The target is the ATP-dependent Clp protease adaptor protein ClpS from Bacteroidia: MTSKETKRKPDSGKQNEACGGYSLILHNDDVHNFDYVIEALVDICDHDYEQAIQCTLITHHKGSCDIRKGKFETLKQMKDALQQRELNSTIDILT

The starting antibody Fv, with its heavy chain (HC) and light chain (LC) each numbered sequentially, is: VH: QVQLVQSGAEVKKPGASVKVSCKASGYALTAYRLNWVRQAPGQGLEWMGWINPVTGNTNYAQKVQGRVTMTADTSTSTAYMDLRSLRSDDTAVYYCARFVSTGDESGLDVWGQGTTVTVSS VL: DIVMTQTPLSLSVTPGQPASISCKSSQSLDLPYWNRNLYWYLQKPGQPPQLLIYKVSNRASGVPDRFSGSGSGTDFTLKISRVEAEDVGIYYCMQSLQSPYTFGQGTKVEIK

Nothing here comes from an assay: all structures and effects on binding are a model's predictions.

The first mutant, LC N37L, is predicted to associate with the target about as readily as the starting design. The start has no reliable bound pose, so the role of Asn37 in CDR-L1 is unknown. Leucine in its place lies against target Tyr49, a reasonable pairing of an aliphatic side chain with an aromatic ring, but the contact brings no clear advantage. The starting design remains the running best.

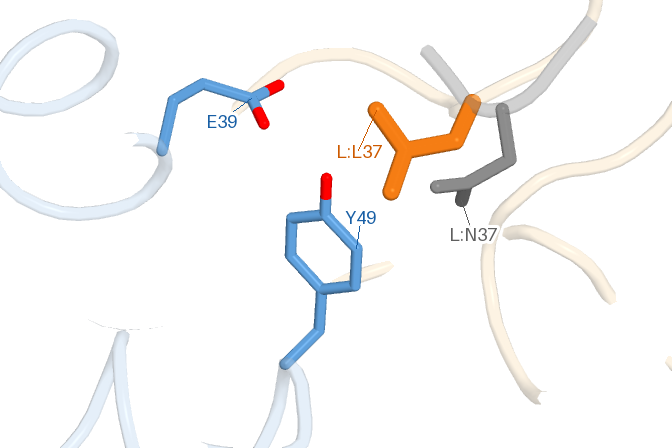
LC N37L near target Glu39 and Tyr49, with the old side chain in gray, the new one in orange and target residues in blue. The close-ups each come from a single predicted structure, whose polar contacts are dashed; the discussion ignores those that don't recur across predictions.

With HC R33L/S106T, the modelled complex seems more loosely bound. The first swap removes a positive charge from CDR-H1, and the second adds a methyl branch in CDR-H3. Neither parent nor mutant can be placed on the target with confidence, and the loss cannot be assigned to either swap alone.

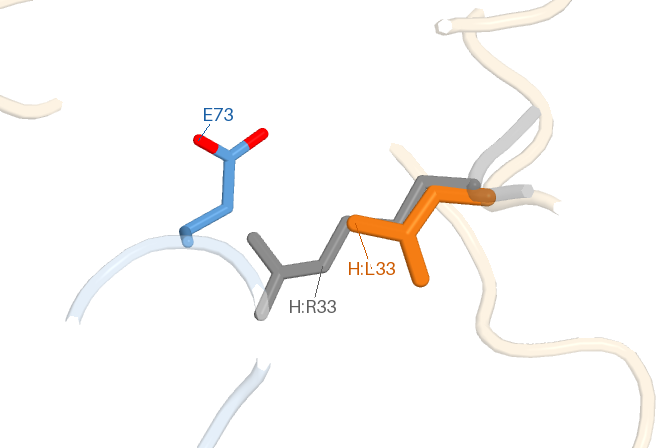
HC R33L near target Glu73, with the old binder superimposed on the new pose.

The calculation for HC N52D suggests poorer binding to the target. This CDR-H2 swap keeps the shape of the side chain but trades an amide, which can donate hydrogen bonds, for a negatively charged carboxylate. That may be unwelcome on a target rich in acidic residues, although there is no dependable pose to confirm it.

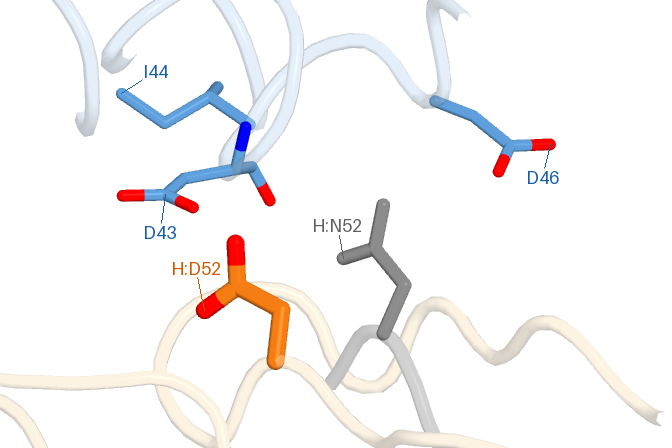
HC N52D with target Asp43, Ile44 and Asp46.

For HC N57Y/LC L31T, the model expects binding to fall. A small amide in CDR-H2 becomes a bulky aromatic ring, while a CDR-L1 leucine becomes shorter and more polar. The binding geometry stays uncertain, so no contact accounts for the result.

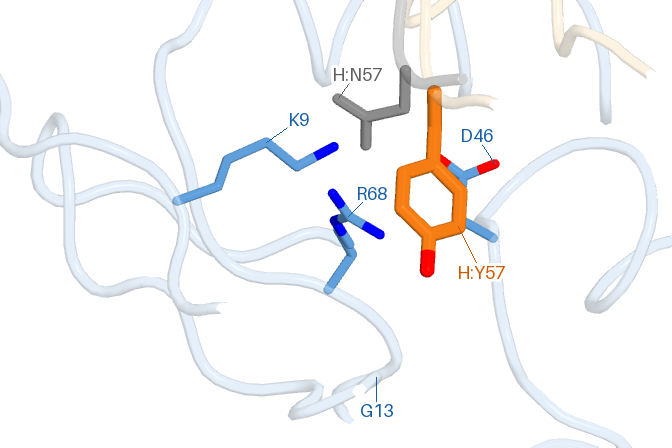
HC N57Y with target Lys9, Gly13, Asp46 and Arg68.

The HC T102L mutant is predicted to associate less readily than the running best. Leucine removes a hydroxyl and a beta branch from CDR-H3. Either could matter to the shape of the loop, but neither design has a trustworthy pose in which to check.

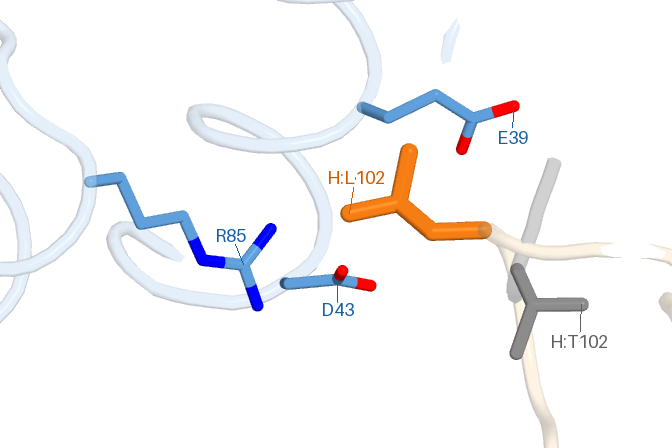
HC T102L near target Glu39, Asp43 and Arg85, with the old binder overlaid on the new pose.

With HC R33Y, the computed complex again appears looser, and its geometry remains unresolved. Here the CDR-H1 arginine is the only residue replaced. Since an aromatic side chain fares poorly, as does the earlier mutant containing leucine, the charge or hydrogen bonding of arginine is plausibly useful at this position.

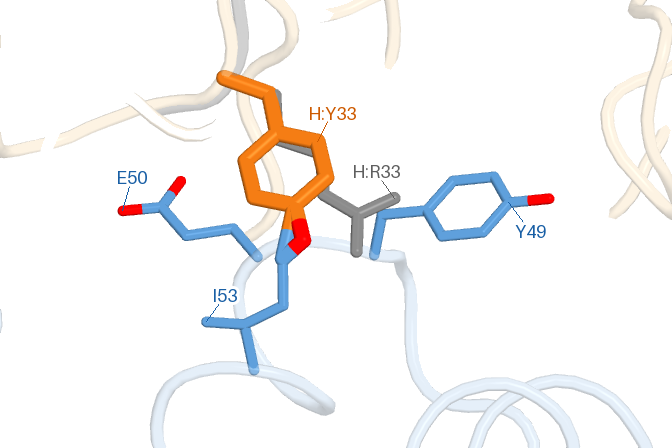
HC R33Y near target Tyr49, Glu50 and Ile53, with the old binder superimposed on the new pose.

Modelling LC R36W/N37L suggests essentially unchanged binding. Leu37 once more rests against target Tyr49, while Trp36 finds no lasting partner on the target. The outcome resembles that of LC N37L alone, so the large indole seems to add little. Neither swap is carried forward.

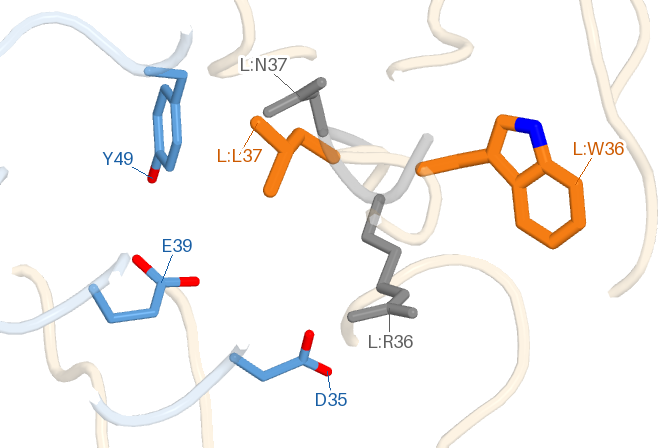
LC R36W/N37L with target Asp35, Glu39 and Tyr49.

For HC S106F, binding is expected to weaken. A small polar residue in CDR-H3 gives way to a large hydrophobic ring, which the loop or its surroundings may accommodate poorly. Without a settled pose, that explanation is conjecture.

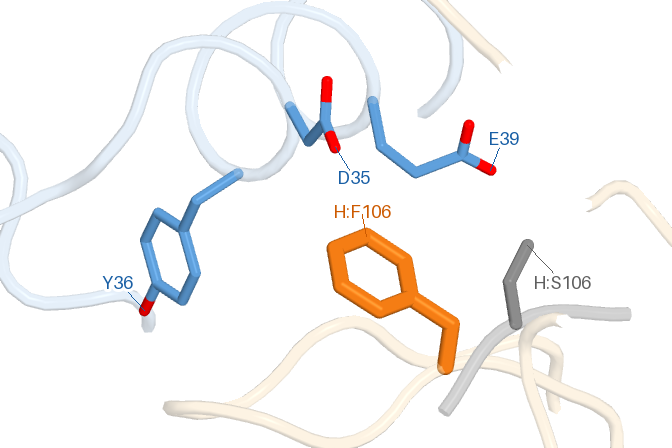
HC S106F with target Asp35, Tyr36 and Glu39.

The HC V54Q/F99N mutant is predicted to engage the target less readily than the running best. Both swaps replace a hydrophobic side chain with a polar amide, one in CDR-H2 and the other in CDR-H3. Lost nonpolar packing is a possible cause, but there are no reliable contacts to compare, and the two effects cannot be separated.

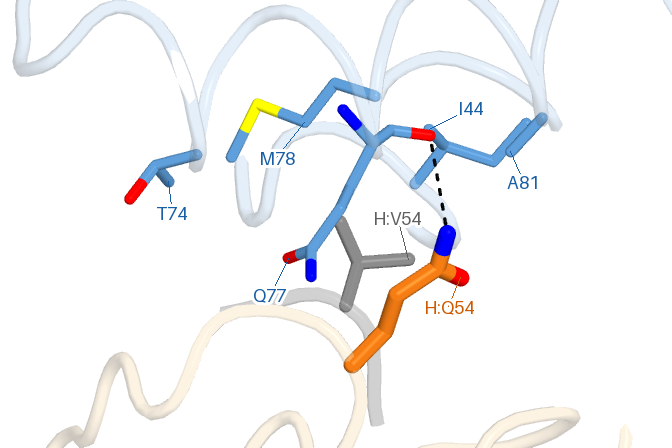
HC V54Q with target Ile44, Thr74, Gln77, Met78 and Ala81.

With HC F99E, the modelled complex seems less tightly bound, and its arrangement is still uncertain. Both mutants that put a polar residue in place of Phe99 fall behind, which hints that the ring is useful, perhaps in supporting the base of CDR-H3. The running best is still the starting design.

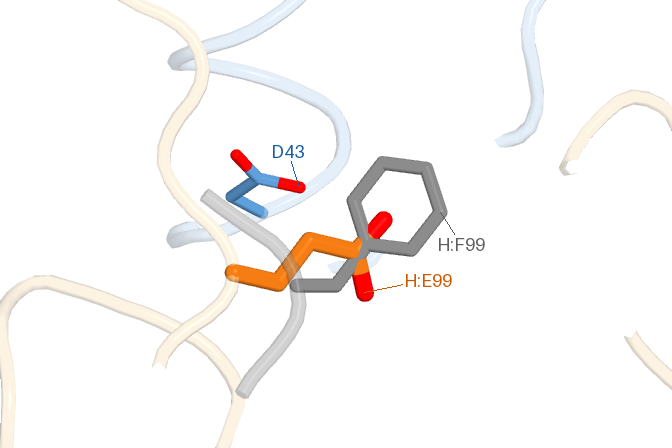
HC F99E with target Asp43.

The calculation for HC S101T suggests far better binding, and the antibody now adopts a well-defined pose. Thr101, in CDR-H3, hydrogen bonds to target Asp43 and Arg85, both on helices, and also packs against Asp43. Threonine keeps the hydroxyl of serine and adds a methyl group, which offers some packing surface and restricts the local conformation. A likely reading is that the branch holds the residue in position for its polar partners, although the contacts of the original serine are unknown. This mutant becomes the running best.

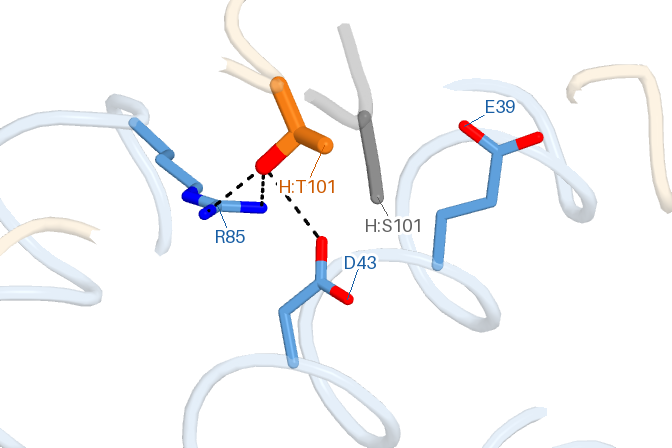
HC S101T with target Glu39, Asp43 and Arg85.

For HC D104S/LC L31R, the model expects binding to rise. HC residue 104, in CDR-H3, makes no persistent contact with the target as either aspartate or serine. In CDR-L1, Arg31 lies against target Tyr49 as the leucine did, a role that suits its long aliphatic stem and flat guanidinium group. Elsewhere, HC Arg33 gains packing against target Val42, and a backbone hydrogen bond from LC Asn35 to target Glu39 disappears.

These small shifts do not clearly explain the gain. Both swaps make the antibody more positive, however, which may suit a site containing target Asp35, Glu39, Asp43 and Asp46. Neither swap can be credited alone, and both join HC S101T in the running best.

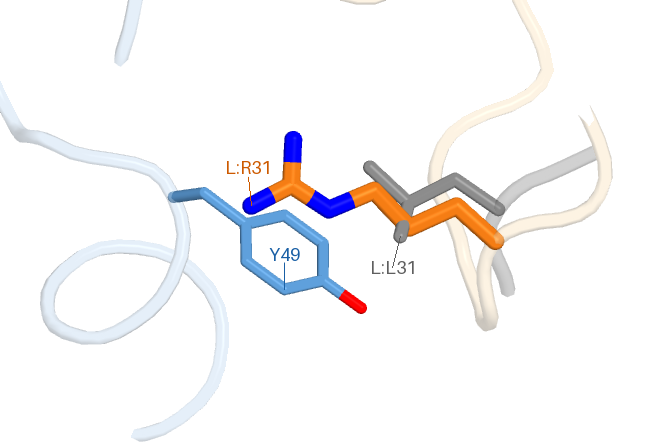
LC L31R with target Tyr49.

The HC V54I mutant is predicted to associate far more readily than the running best. Valine at this CDR-H2 position already sits against Gln77 and Met78 on a target helix, and isoleucine keeps the same partners. Its extra carbon probably fills the space there more completely while preserving the beta branch. A preference for nonpolar packing would also fit the poor showing of the earlier mutant with glutamine here, although that one carries a second swap.

Contacts also adjust farther away. HC Thr101 gains packing against target Glu39 and a backbone hydrogen bond with Arg85 while giving up its hydrogen bond to Asp43, and HC Arg33 no longer packs against target Val42. Some of the benefit may therefore come from a subtle reseating of the antibody. The swap is carried forward.

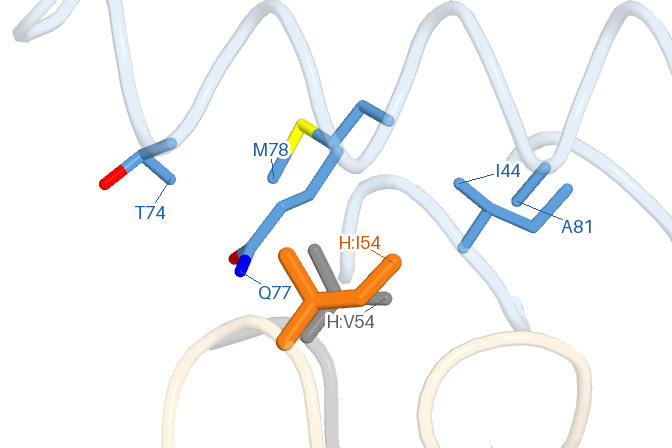
HC V54I with target Ile44, Thr74, Gln77, Met78 and Ala81.

With HC T30S, the computed complex seems about as tightly bound as before. Threonine at this CDR-H1 position only grazes target Gln77 and Ala81, and serine does the same, so the methyl group appears dispensable. A hydrogen bond forms between HC Thr74 and target Gln77 without evident net benefit. The running best keeps Thr30.

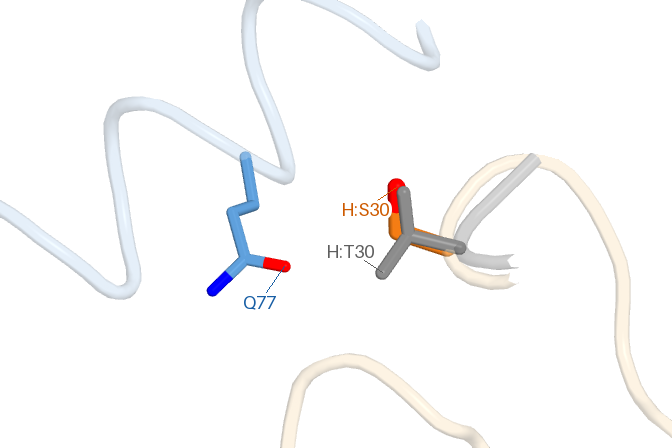
HC T30S with target Gln77.

Modelling HC R33K suggests far poorer binding. In the running best, Arg33 hydrogen bonds to the backbone of target Val42 and Asp43, packs against Asp43, and forms salt bridges with Asp43 and Asp46. Lysine retains the Val42 hydrogen bond, the packing and the Asp46 bridge, but loses both the backbone hydrogen bond and the salt bridge to Asp43.

The disturbance spreads to its neighbors: HC Ala31 and Tyr32 lose their contacts with target Arg85, and HC Thr55 stops packing against target Asp46. New contacts from HC Asn52 to Asp46 and from HC Thr101 to Asp43 evidently do not compensate. Positive charge alone thus seems insufficient. The broad guanidinium group can reach several acceptors in a way that the compact amine of lysine cannot, a reading consistent with the leucine and tyrosine mutants as well. Arg33 stays.

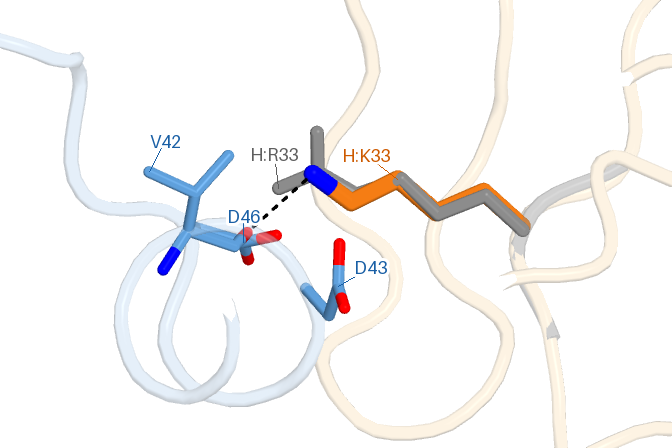
HC R33K near target Val42, Asp43 and Asp46, with the old binder overlaid on the new pose.

For HC A31R/LC P32V, binding is expected to fall. Both positions keep their backbone hydrogen bonds, HC residue 31 in CDR-H1 with target Arg85 and LC residue 32 in CDR-L1 with target Tyr49. The new arginine also hydrogen bonds to target Gln84 and packs against it. Elsewhere, HC Asn52 gains packing against target Asp46 and HC Thr101 regains its hydrogen bond to Asp43, but HC Thr101 and LC Arg36 both lose their packing against target Glu39.

The cost could lie in that lost packing, in placing a positive charge near target Arg85, or in removing a proline that stiffens CDR-L1. The paired swaps leave the question open, and neither is kept.

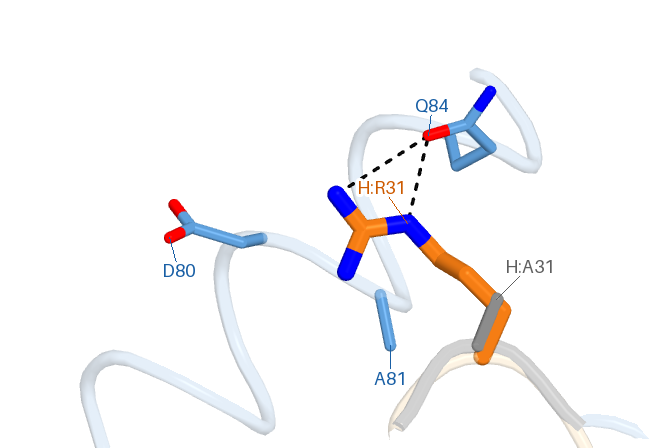
HC A31R with target Asp80, Ala81 and Gln84.

The best design overall carries HC V54I/S101T/D104S and LC L31R. It has a confidently modelled interface and is predicted to bind far better than the start.

Its sequence is: VH: QVQLVQSGAEVKKPGASVKVSCKASGYALTAYRLNWVRQAPGQGLEWMGWINPITGNTNYAQKVQGRVTMTADTSTSTAYMDLRSLRSDDTAVYYCARFVTTGSESGLDVWGQGTTVTVSS VL: DIVMTQTPLSLSVTPGQPASISCKSSQSLDRPYWNRNLYWYLQKPGQPPQLLIYKVSNRASGVPDRFSGSGSGTDFTLKISRVEAEDVGIYYCMQSLQSPYTFGQGTKVEIK

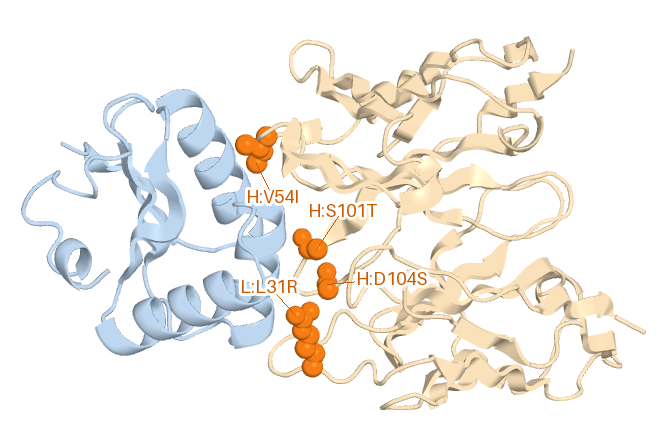
The final complex, with the target in pale blue, the binder in pale orange and the side chains that differ from the start as orange spheres.

The predictions favor a binder that meets the acidic surface of ClpS with positive charge and well-placed hydrogen bonds. Target Asp43 and Asp46 call for arginine at HC 33, supported by the small, neutral polar residues HC Asn52, Thr55 and Asn57. LC Arg36 and Lys55 form salt bridges with target Glu39, and LC Asn35 hydrogen bonds to target Asp35. Threonine is strongly preferred to serine at HC 101, where it touches target Glu39 and joins HC Ala31 and Tyr32 in holding target Arg85.

Around this polar center, the predictions favor close packing: isoleucine at HC 54 against target Gln77 and Met78, LC Tyr33 against target Phe34, Ile38 and Ile53, and LC Trp34 against target Ile38, Glu39, Val42 and Tyr49. LC Arg31 and the backbone of LC Pro32 also engage that tyrosine.

They argue against replacing HC Arg33, even with lysine, against acidic residues at HC 52 or 99, and against larger hydrophobic side chains at HC 102 or 106. Additional contacts do not guarantee improvement, and the largest predicted gains come from adding a single carbon to a side chain while keeping its chemical character.